# Redesigning an antibody Fv against a DUF3011 domain-containing protein from Ahniella

Target sequence, possibly one domain of the protein: MIRCESRENRQVRCPANVGRGEVEIVTQLSKSPCIEGSSYDYDQQSIWVSNGCRADFRVIAYVQAQLVRCESKEQRRRECPVQGRSIRFSRQLSKTACIENQTWGINRFGVWVDRGCRAEFEVR

Starting antibody, VH then VL, with residues numbered sequentially along each chain: VH: QVQLVQSGAEVKKPGSSVKVSCKASGGIFKNYAFSWVRQAPGQGLEWMGGINALYGTTNYAQKFQGRVTITADESTSTAYMELSSLRSEDTAVYYCARNRAWSPGAKIIWGQGTMVTVSS VL: DIQMTQSPSTLSASVGDRVTITCRASRDIKNDLAWYQQKPGKAPKLLIYLASNLKSGVPSRFSGSGSGTEFTLTISSLQPDDFATYYCQQRFSLPSYTFGGGTKVEIK

Predicted structure:
Amino acid sequence: MIRCESRENRQVRCPANVGRGEVEIVTQLSKSPCIEGSSYDYDQQSIWVSNGCRADFRVIAYVQAQLVRCESKEQRRRECPVQGRSIRFSRQLSKTACIENQTWGINRFGVWVDRGCRAEFEVR
Amino acid sequence: QVQLVQSGAEVKKPGSSVKVSCKASGGIFKNYAFSWVRQAPGQGLEWMGGINALYGTTNYAQKFQGRVTITADESTSTAYMELSSLRSEDTAVYYCARNRAWSPGAKIIWGQGTMVTVSS
Amino acid sequence: DIQMTQSPSTLSASVGDRVTITCRASRDIKNDLAWYQQKPGKAPKLLIYLASNLKSGVPSRFSGSGSGTEFTLTISSLQPDDFATYYCQQRFSLPSYTFGGGTKVEIK
Repeated sequence: MIRCESRENRQVRCPANVGRGEVEIVTQLSKSPCIEGSSYDYDQQSIWVSNGCRADFRVIAYVQAQLVRCESKEQRRRECPVQGRSIRFSRQLSKTACIENQTWGINRFGVWVDRGCRAEFEVR
Repeated sequence: QVQLVQSGAEVKKPGSSVKVSCKASGGIFKNYAFSWVRQAPGQGLEWMGGINALYGTTNYAQKFQGRVTITADESTSTAYMELSSLRSEDTAVYYCARNRAWSPGAKIIWGQGTMVTVSS
Repeated sequence: DIQMTQSPSTLSASVGDRVTITCRASRDIKNDLAWYQQKPGKAPKLLIYLASNLKSGVPSRFSGSGSGTEFTLTISSLQPDDFATYYCQQRFSLPSYTFGGGTKVEIK
């Protein structure tokens, strides 16, 4: 929970680890309205308030797969660094076949593709 | 409350082009993705394409590839969809929608729709 | 493009009925499916995201389930406000976030 308060109508930016999530008001503290996109908004690293908005906020994290595209160009091996707990082959993008452990695979640093395999991978 | 306000209804002749605007009343423009969806009278929803302002990418449904152009103007917080070579089958309500560029659309908002009529 | 097949296309029901709508994807879309409600002359309204997450403010009689290629939207006890058209949408893969064909829920 992150408290962020606009005093004297001044803009205030409060650090927040939004990441790939969203921000919701837990409790509005001010009489002045807190309106998303107007008297408050956020990016992936912060919440800002203005126009007297004062509230307690929370970050709502969604568990969703990230898609990583890894493409072998000119038949050359490509290493695609990926940080996550699991990596799964999602779909083939190339006309050339993508064959596990032959033209693509997973190692401790991420995903590799080779021999013209182009594919999307799901990372959690 | 943030709203998406679209340009007004248009009547067009076959073979011409239409450009529909979608202005957001708030939010930091680069944090969003905009999508365009149309609905012909009595028909279902059809996704046309979108622009992700954070990543600077555009995507078009295969059916519209080559006829649709989606752009954005950060300075005016406005997204645009232009459809060329209009046919009577393009008569529809055209919606814009906006969601966070990094999120699955739990906070998606929609414009009011723009009726485009293509007739001779 | 991923094809989304929605069934039935039309459904007649009475207030209080349990209603189930099915959406089938042409390939594995994991849980990246959204459900929308639309009333005539209005923009669609998001009900459920990521297959099973109820959007804030949506009545708890709505629920979603499924993963992979097969998904359902359930209304546990149909209310007068629920007579509308419902759409699924895959949000798994570009270049097109494809919609299903829709299910019109009509009063019996």

Nothing here was measured in a laboratory: the structures and the binding outcomes alike are computational predictions.

## VH W102R/P104Y/K107H

Problem: Three edits fall together in CDR-H3 of the starting design. Trp102 becomes arginine, Pro104 becomes tyrosine and Lys107 becomes histidine. Can the loop take a new charge, a new ring and a weaker base at once?

Solution: The triple edit is a much poorer predicted binder, so the starting design remains the incumbent. There, VH Trp102 covers target Arg20, Tyr42, Asp43 and Gln44 and hydrogen-bonds to the backbone of Gly21. VH Pro104 touches target Tyr62 and Gln64, while VH Lys107 forms a salt bridge with Glu36. The model cannot place the edited side chains reliably. One plausible factor is that Arg102 brings positive charge towards target Arg20, but the edits cannot be separated.

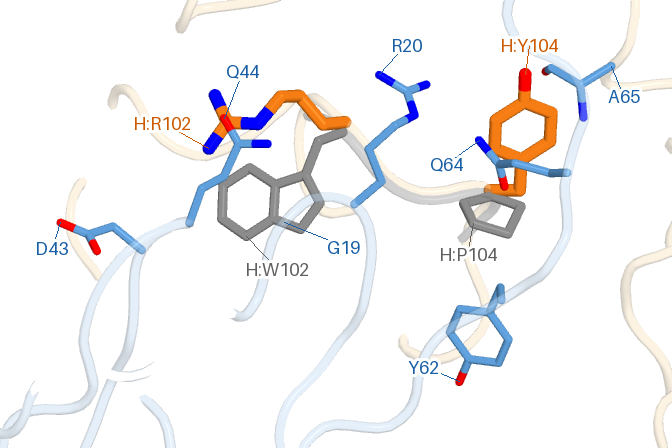
W102R and P104Y in VH, laid onto the earlier design's pose, near target Arg20, Asp43, Tyr62 and Gln64; old side chains are gray, new ones orange and target residues blue. Throughout, dashed lines are the polar contacts of just the one model drawn; some don't hold up in repeat predictions, and the text doesn't count them.

## VL Y49F

Problem: Tyr49 is a framework residue of VL, just before CDR-L2. The edit to phenylalanine keeps the ring and removes the hydroxyl. Is that hydroxyl needed?

Solution: Y49F is computed to be favorable, and it becomes part of the incumbent. VL Tyr49 both hydrogen-bonds to target Tyr62 and rests against it; Phe49 keeps only the ring contact. Elsewhere, VH Arg100 picks up a salt bridge with target Glu22. The likely reading is that a nonpolar ring suits this aromatic neighbor well enough without the hydrogen bond.

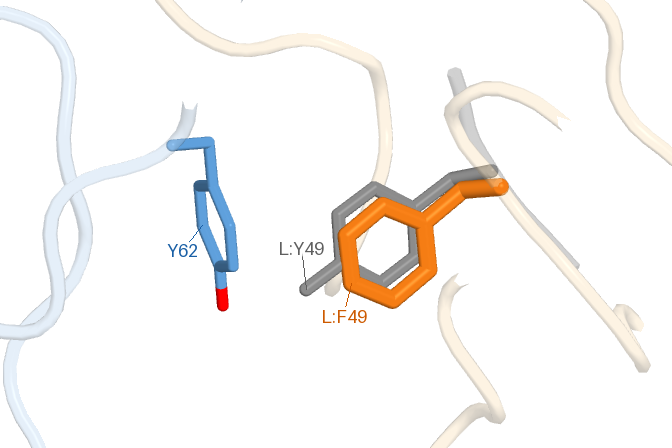
Y49F in VL, beside target Tyr62.

## VH R100Y with VL N53R/L94Y

Problem: Three edits are spread over both chains. In CDR-H3, Arg100 becomes tyrosine; in CDR-L2, Asn53 becomes arginine; in CDR-L3, Leu94 becomes tyrosine. Does the exchange of a charge in VH for one in VL, plus another ring, help?

Solution: Together they bring a predicted gain, and all three are carried forward. VH Arg100 had salt bridges with target Glu22, Glu36 and Asp41. Tyr100 replaces them with hydrogen bonds to Glu36 and Asp41, and still lies against Tyr42. In VL, Arg53 now covers target Tyr62, and Tyr94 contacts Val68 while pairing backbone to backbone with Leu67. Tyrosine may suit position 100 because it offers both a ring and a hydroxyl to a mixed aromatic and acidic patch. No single edit can claim the gain.

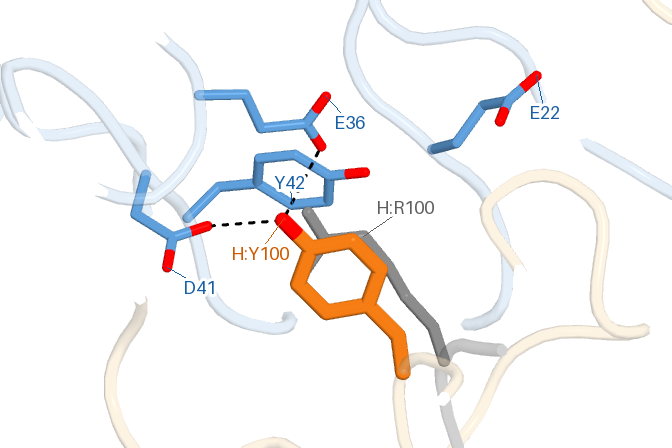
R100Y in VH, with target Glu22, Glu36, Asp41 and Tyr42.

## VH N31F/T57N

Problem: Asn31 in CDR-H1 becomes phenylalanine, and Thr57 in CDR-H2 becomes asparagine. What happens when one loop gains a large nonpolar ring and the other a slightly larger polar group?

Solution: The pair is computed to be unfavorable, and the incumbent stands. VH Asn31 hydrogen-bonds to the backbone of target Tyr42. Phe31 gives that up and lies against Asp43 and Trp48 instead, while Asn57 reaches Pro81. VH Tyr32 loses its hydrogen bond to Asp41, and VL Lys30 its salt bridge with Glu122. The new surface contact perhaps does not repay the lost polar contacts, though this pair alone cannot say which edit matters.

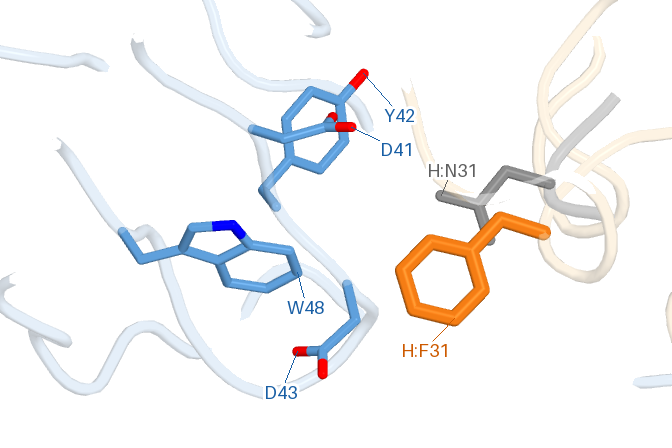
N31F in VH, from the design that also carries T57N, with target Asp41, Tyr42, Asp43 and Trp48.

## VH N31F

Problem: Here N31F is made by itself, with VH Thr57 left in place. How does the phenylalanine in CDR-H1 fare alone?

Solution: N31F alone is also a poorer predicted binder, so Asn31 stays in the incumbent. The exchange is the same: the hydrogen bond to the backbone of target Tyr42 goes, and contact with Asp43 and Trp48 arrives. The VL Lys30 salt bridge with Glu122 is again missing. The loss therefore does not depend on T57N, and fewer polar contacts remain a reasonable explanation.

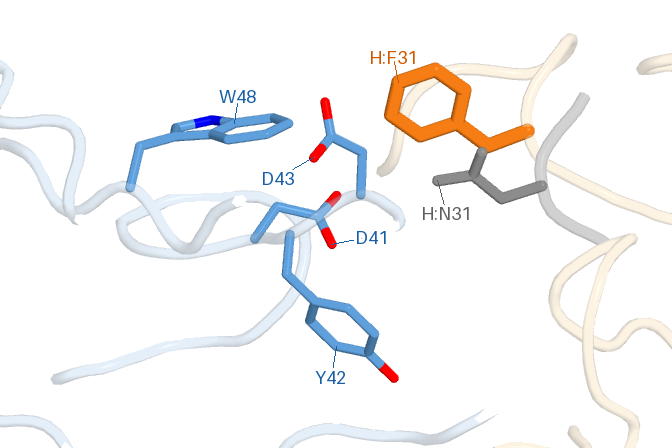
N31F in VH as a lone edit, with target Asp41, Tyr42, Asp43 and Trp48.

## VH N31F with VL D32L

Problem: The same VH edit now comes with one in CDR-L1, where Asp32 becomes leucine. Does a nonpolar residue in VL change the picture?

Solution: This pair brings a large predicted gain, and both edits join the incumbent. VH Phe31 again sits against target Asp43 and Trp48. VL Asp32 has only marginal contact with the target, whereas Leu32 lies against Tyr62 and Gln66. Contacts also appear from CDR-H2: VH Thr57 meets Pro81, the backbone of Thr58 hydrogen-bonds to Arg78, and Asn59 hydrogen-bonds to Arg78. Leucine probably suits the ring of Tyr62 better than a charged aspartate does. Since N31F alone is unfavorable, D32L matters to this result, but D32L without Phe31 is untested.

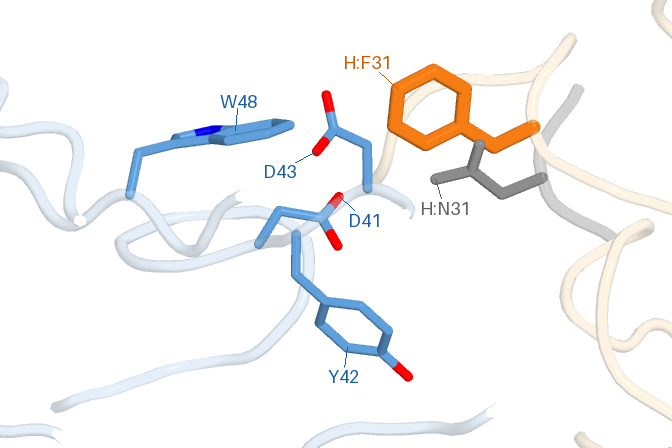
N31F in VH, from the design that also carries VL D32L, with target Asp41, Tyr42, Asp43 and Trp48.

## VL F92Y

Problem: Phe92 lies in CDR-L3. The edit to tyrosine adds a hydroxyl to an otherwise similar ring. Does the extra polar group find a use?

Solution: F92Y is predicted to be neutral, and the incumbent keeps Phe92. Either residue contacts target Gln66 and Leu67 and pairs backbone to backbone with Leu67. The only listed change is that VL Leu32 no longer touches Gln66. The added hydroxyl makes no new target contact, which fits the lack of change.

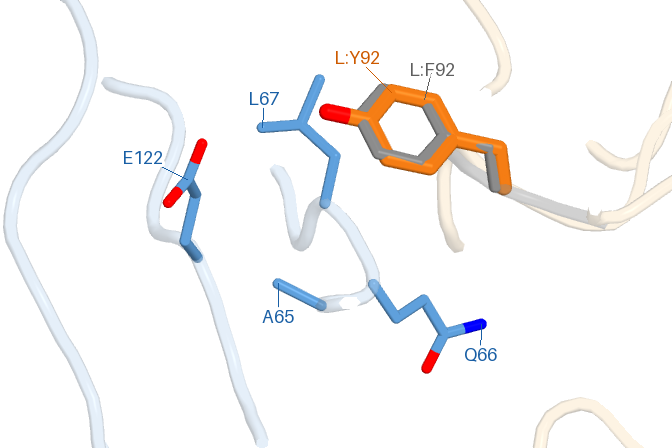
F92Y in VL, with target Ala65, Gln66, Leu67 and Glu122.

## VH Y55V/G105N with VL P95E

Problem: Tyr55 in CDR-H2 becomes valine, Gly105 in CDR-H3 becomes asparagine, and Pro95 in CDR-L3 becomes glutamate. Can three separate loops absorb these changes together?

Solution: The combination is a large predicted loss, and the incumbent is unchanged. In the incumbent, VH Tyr55 rests against target Pro81 and VL Pro95 against Arg69, while VH Gly105 lies at the edge of Glu22 and Tyr62. No dependable placement emerges for the edited residues, so the contacts do not explain the result. Valine does offer less surface to Pro81 than tyrosine, but blame cannot be divided among the edits.

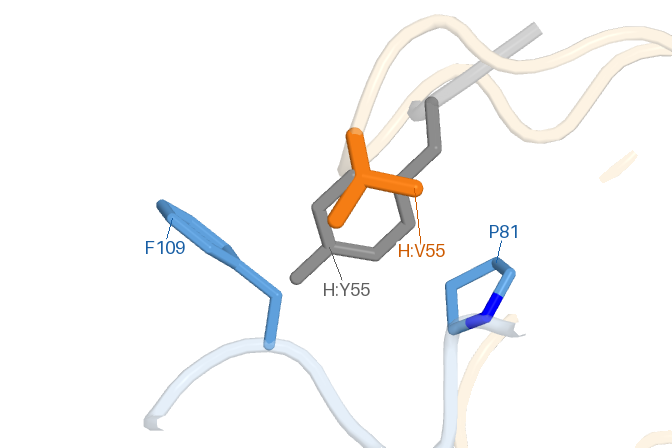
Y55V in VH, with target Pro81 and Phe109.

## VH Y100F

Problem: Tyr100, in CDR-H3, becomes phenylalanine. The ring stays and only the hydroxyl goes. Does this position behave like a simple aromatic contact?

Solution: Y100F is computed to be strongly unfavorable, so Tyr100 stays. It hydrogen-bonds to target Glu36 and Asp41 and lies against Glu36 and Tyr42. Phe100 keeps Tyr42 and adds Asp43, but both hydrogen bonds vanish. VH Trp102 also loses its contacts with Arg20 and the backbone of Gly21. The likely cause is that phenylalanine cannot satisfy the acidic groups here.

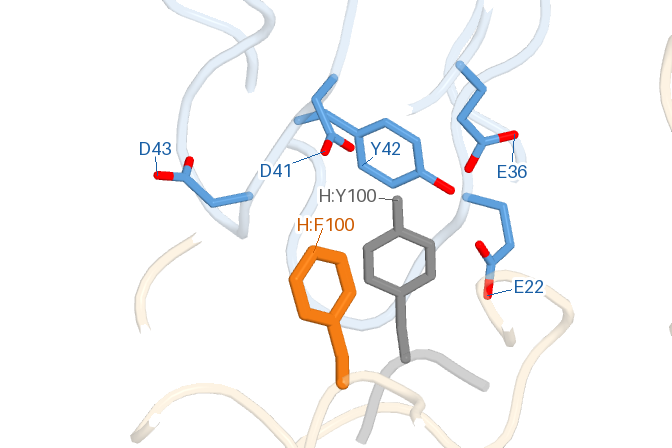
Y100F in VH, with target Glu22, Glu36, Asp41, Tyr42 and Asp43.

## VH S103Q

Problem: Ser103, also in CDR-H3, becomes glutamine. Both are polar, but glutamine is considerably longer. Is polarity enough?

Solution: S103Q is a far poorer predicted binder, and the incumbent holds. VH Ser103 hydrogen-bonds to target Glu22 and to the backbone of Arg20. Gln103 hydrogen-bonds to the backbone of Gly21 instead. Backbone hydrogen bonds from VH Ala106 and Lys107 to Glu22 disappear too, and new contacts from CDR-H1 do not make up for them. Glutamine's extra size may be what this close contact fails to accommodate.

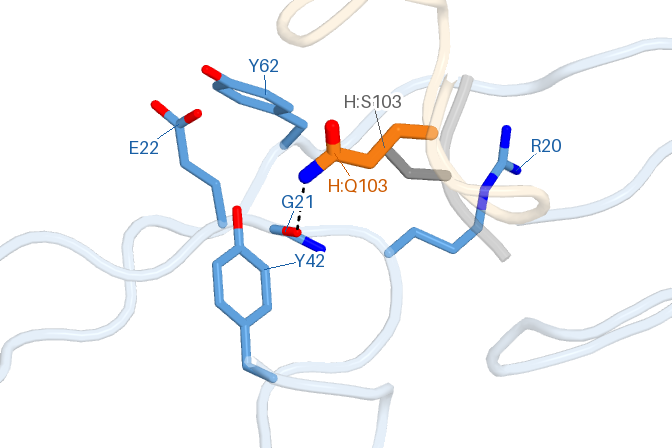
S103Q in VH, with target Arg20, Gly21, Glu22, Tyr42 and Tyr62.

## VL Y97T

Problem: Tyr97, in CDR-L3, becomes threonine. A hydroxyl remains, on a much smaller side chain. Can it do the same job?

Solution: Y97T brings a large predicted loss, and Tyr97 is retained. VL Tyr97 hydrogen-bonds to target Gln66; Thr97 keeps no lasting contact with the target. VH Pro104 also leaves Gln66, and VL Arg53 loses a salt bridge with Glu24. Threonine is probably too small to replace tyrosine here.

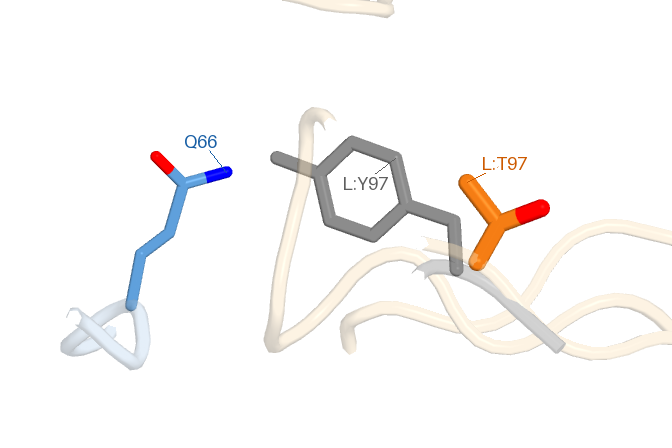
Y97T in VL, with target Gln66.

## VL Y94V

Problem: Tyr94, in CDR-L3, becomes valine, which is nonpolar but smaller and not aromatic. Does the position need the larger side chain?

Solution: Y94V is a predicted loss, and the incumbent continues with Tyr94. That residue lies against target Val68 and pairs backbone to backbone with Leu67 and Arg69. Val94 keeps only the Leu67 pairing. The CDR-H2 contacts with Pro81 from Tyr55 and with Arg78 from Thr58 and Asn59 are lost as well. Valine's smaller surface plausibly accounts for the missing Val68 contact.

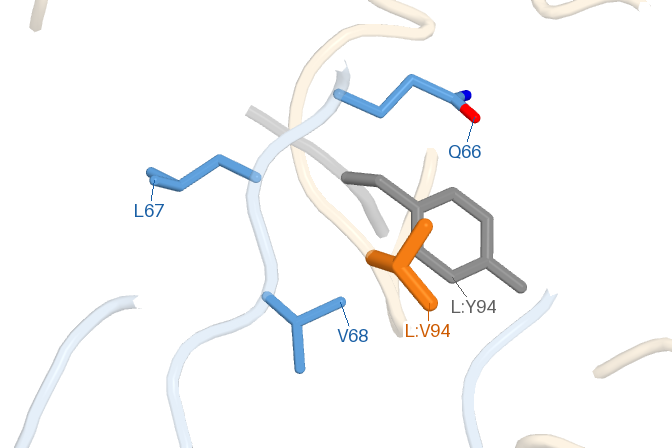
Y94V in VL, with target Gln66, Leu67 and Val68.

## VH A106D with VL R27W

Problem: Ala106 in CDR-H3 becomes aspartate, and Arg27 in CDR-L1 becomes tryptophan. One edit adds a negative charge and the other removes a positive one. How does the target respond?

Solution: The pair is computed to be highly unfavorable, and neither edit is kept. The backbone of VH Ala106 hydrogen-bonds to target Glu22 and Tyr62. VL Arg27 has a salt bridge with Glu120, despite lying near the like-charged Arg91. The edited residues have no trustworthy modelled position. Placing aspartate near Glu22 would be expected to cause repulsion, but the two edits are not isolated.

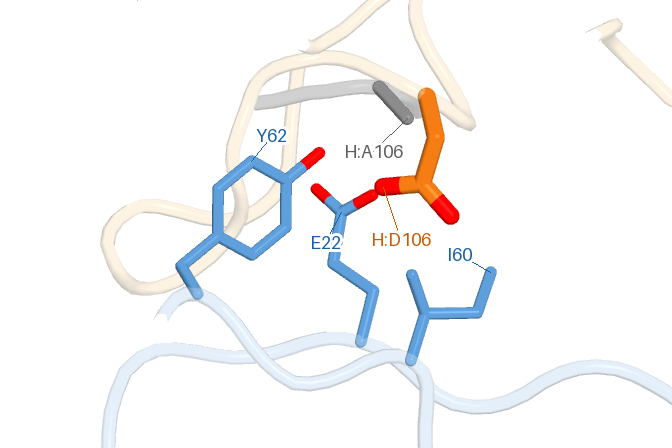
A106D in VH, laid onto the earlier design's pose, with target Glu22, Ile60 and Tyr62.

## VH G105S/K107R with VL N31D

Problem: In CDR-H3, Gly105 becomes serine and Lys107 becomes arginine, which keeps its positive charge. In CDR-L1, Asn31 becomes aspartate. Is conserving the charge at position 107 sufficient?

Solution: This trio is a poorer predicted binder, and the incumbent remains. VH Ser105 gains a hydrogen bond to target Glu22, and Arg107 forms salt bridges with Glu22 and Glu36. However, Arg107 lacks lysine's hydrogen bond to the backbone of Val23, and its own backbone no longer hydrogen-bonds to Glu22. VL residue 31 stays peripheral either way. Arginine's different size and shape may matter despite its matching charge, though the edits came together.

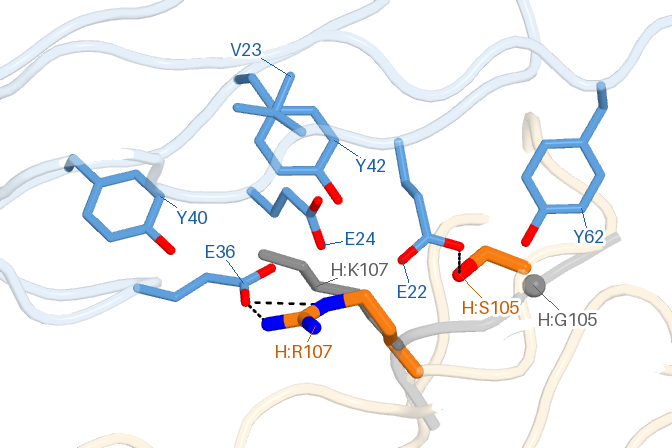
K107R and G105S in VH, with target Glu22, Val23, Glu36 and Tyr62.

## VH G26V/N59R/G105A

Problem: Gly26 in CDR-H1 becomes valine, Asn59 in CDR-H2 becomes arginine, and Gly105 in CDR-H3 becomes alanine. Do two bulkier residues and a new positive charge fit?

Solution: The three edits give a large predicted loss, and the incumbent stands. VH Val26 does gain contact with target Gly37. Asn59, however, hydrogen-bonds to Arg78, while Arg59 only grazes Arg69. The Thr58 backbone hydrogen bond to Arg78 goes too, and Phe31 leaves Trp48. A positive side chain beside target arginines is a likely drawback, but no edit is isolated.

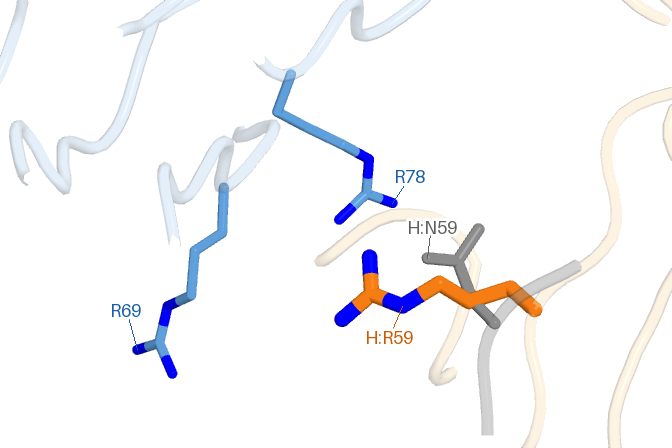
N59R in VH, with target Arg69 and Arg78.

## The final design

The overall best is the design carrying VH N31F/R100Y and VL D32L/Y49F/N53R/L94Y, a far better predicted binder than the start.

Final antibody, VH then VL: VH: QVQLVQSGAEVKKPGSSVKVSCKASGGIFKFYAFSWVRQAPGQGLEWMGGINALYGTTNYAQKFQGRVTITADESTSTAYMELSSLRSEDTAVYYCARNYAWSPGAKIIWGQGTMVTVSS VL: DIQMTQSPSTLSASVGDRVTITCRASRDIKNLLAWYQQKPGKAPKLLIFLASRLKSGVPSRFSGSGSGTEFTLTISSLQPDDFATYYCQQRFSYPSYTFGGGTKVEIK

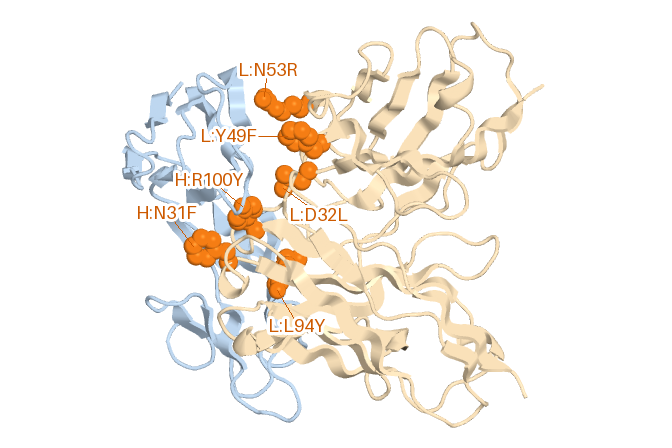
The whole final complex, with the target pale blue, the binder pale orange and the side chains that differ from the start shown as orange spheres.

## What this target wants from a binder

The predictions favor a CDR-H3 that combines rings with exact polar contacts. At VH 100, they favor tyrosine: its hydroxyl serves target Glu36 and Asp41, and phenylalanine alone costs a great deal. At VH 103, small, polar serine is favored over longer glutamine. VH Trp102, Pro104 and Lys107 carry many contacts, and every combination altering them loses, but their separate contributions are unknown. Extra negative charge near target Glu22 looks risky for the same reason of doubt: A106D was seen only with another edit.

In VL, the predictions favor nonpolar surface around target Tyr62, with Phe49 and Leu32. They also favor tyrosine at 94, against Val68, and at 97, for Gln66. Position 92 accepts phenylalanine or tyrosine equally. Arg53 can pair with target Glu24, though its own share of the gain is unproven.

VH Phe31 is favored only in company: it loses alone and wins with VL Leu32. Near target Arg69 and Arg78, a neutral polar residue such as VH Asn59 seems safer than added positive charge, again a tentative lesson from combined edits.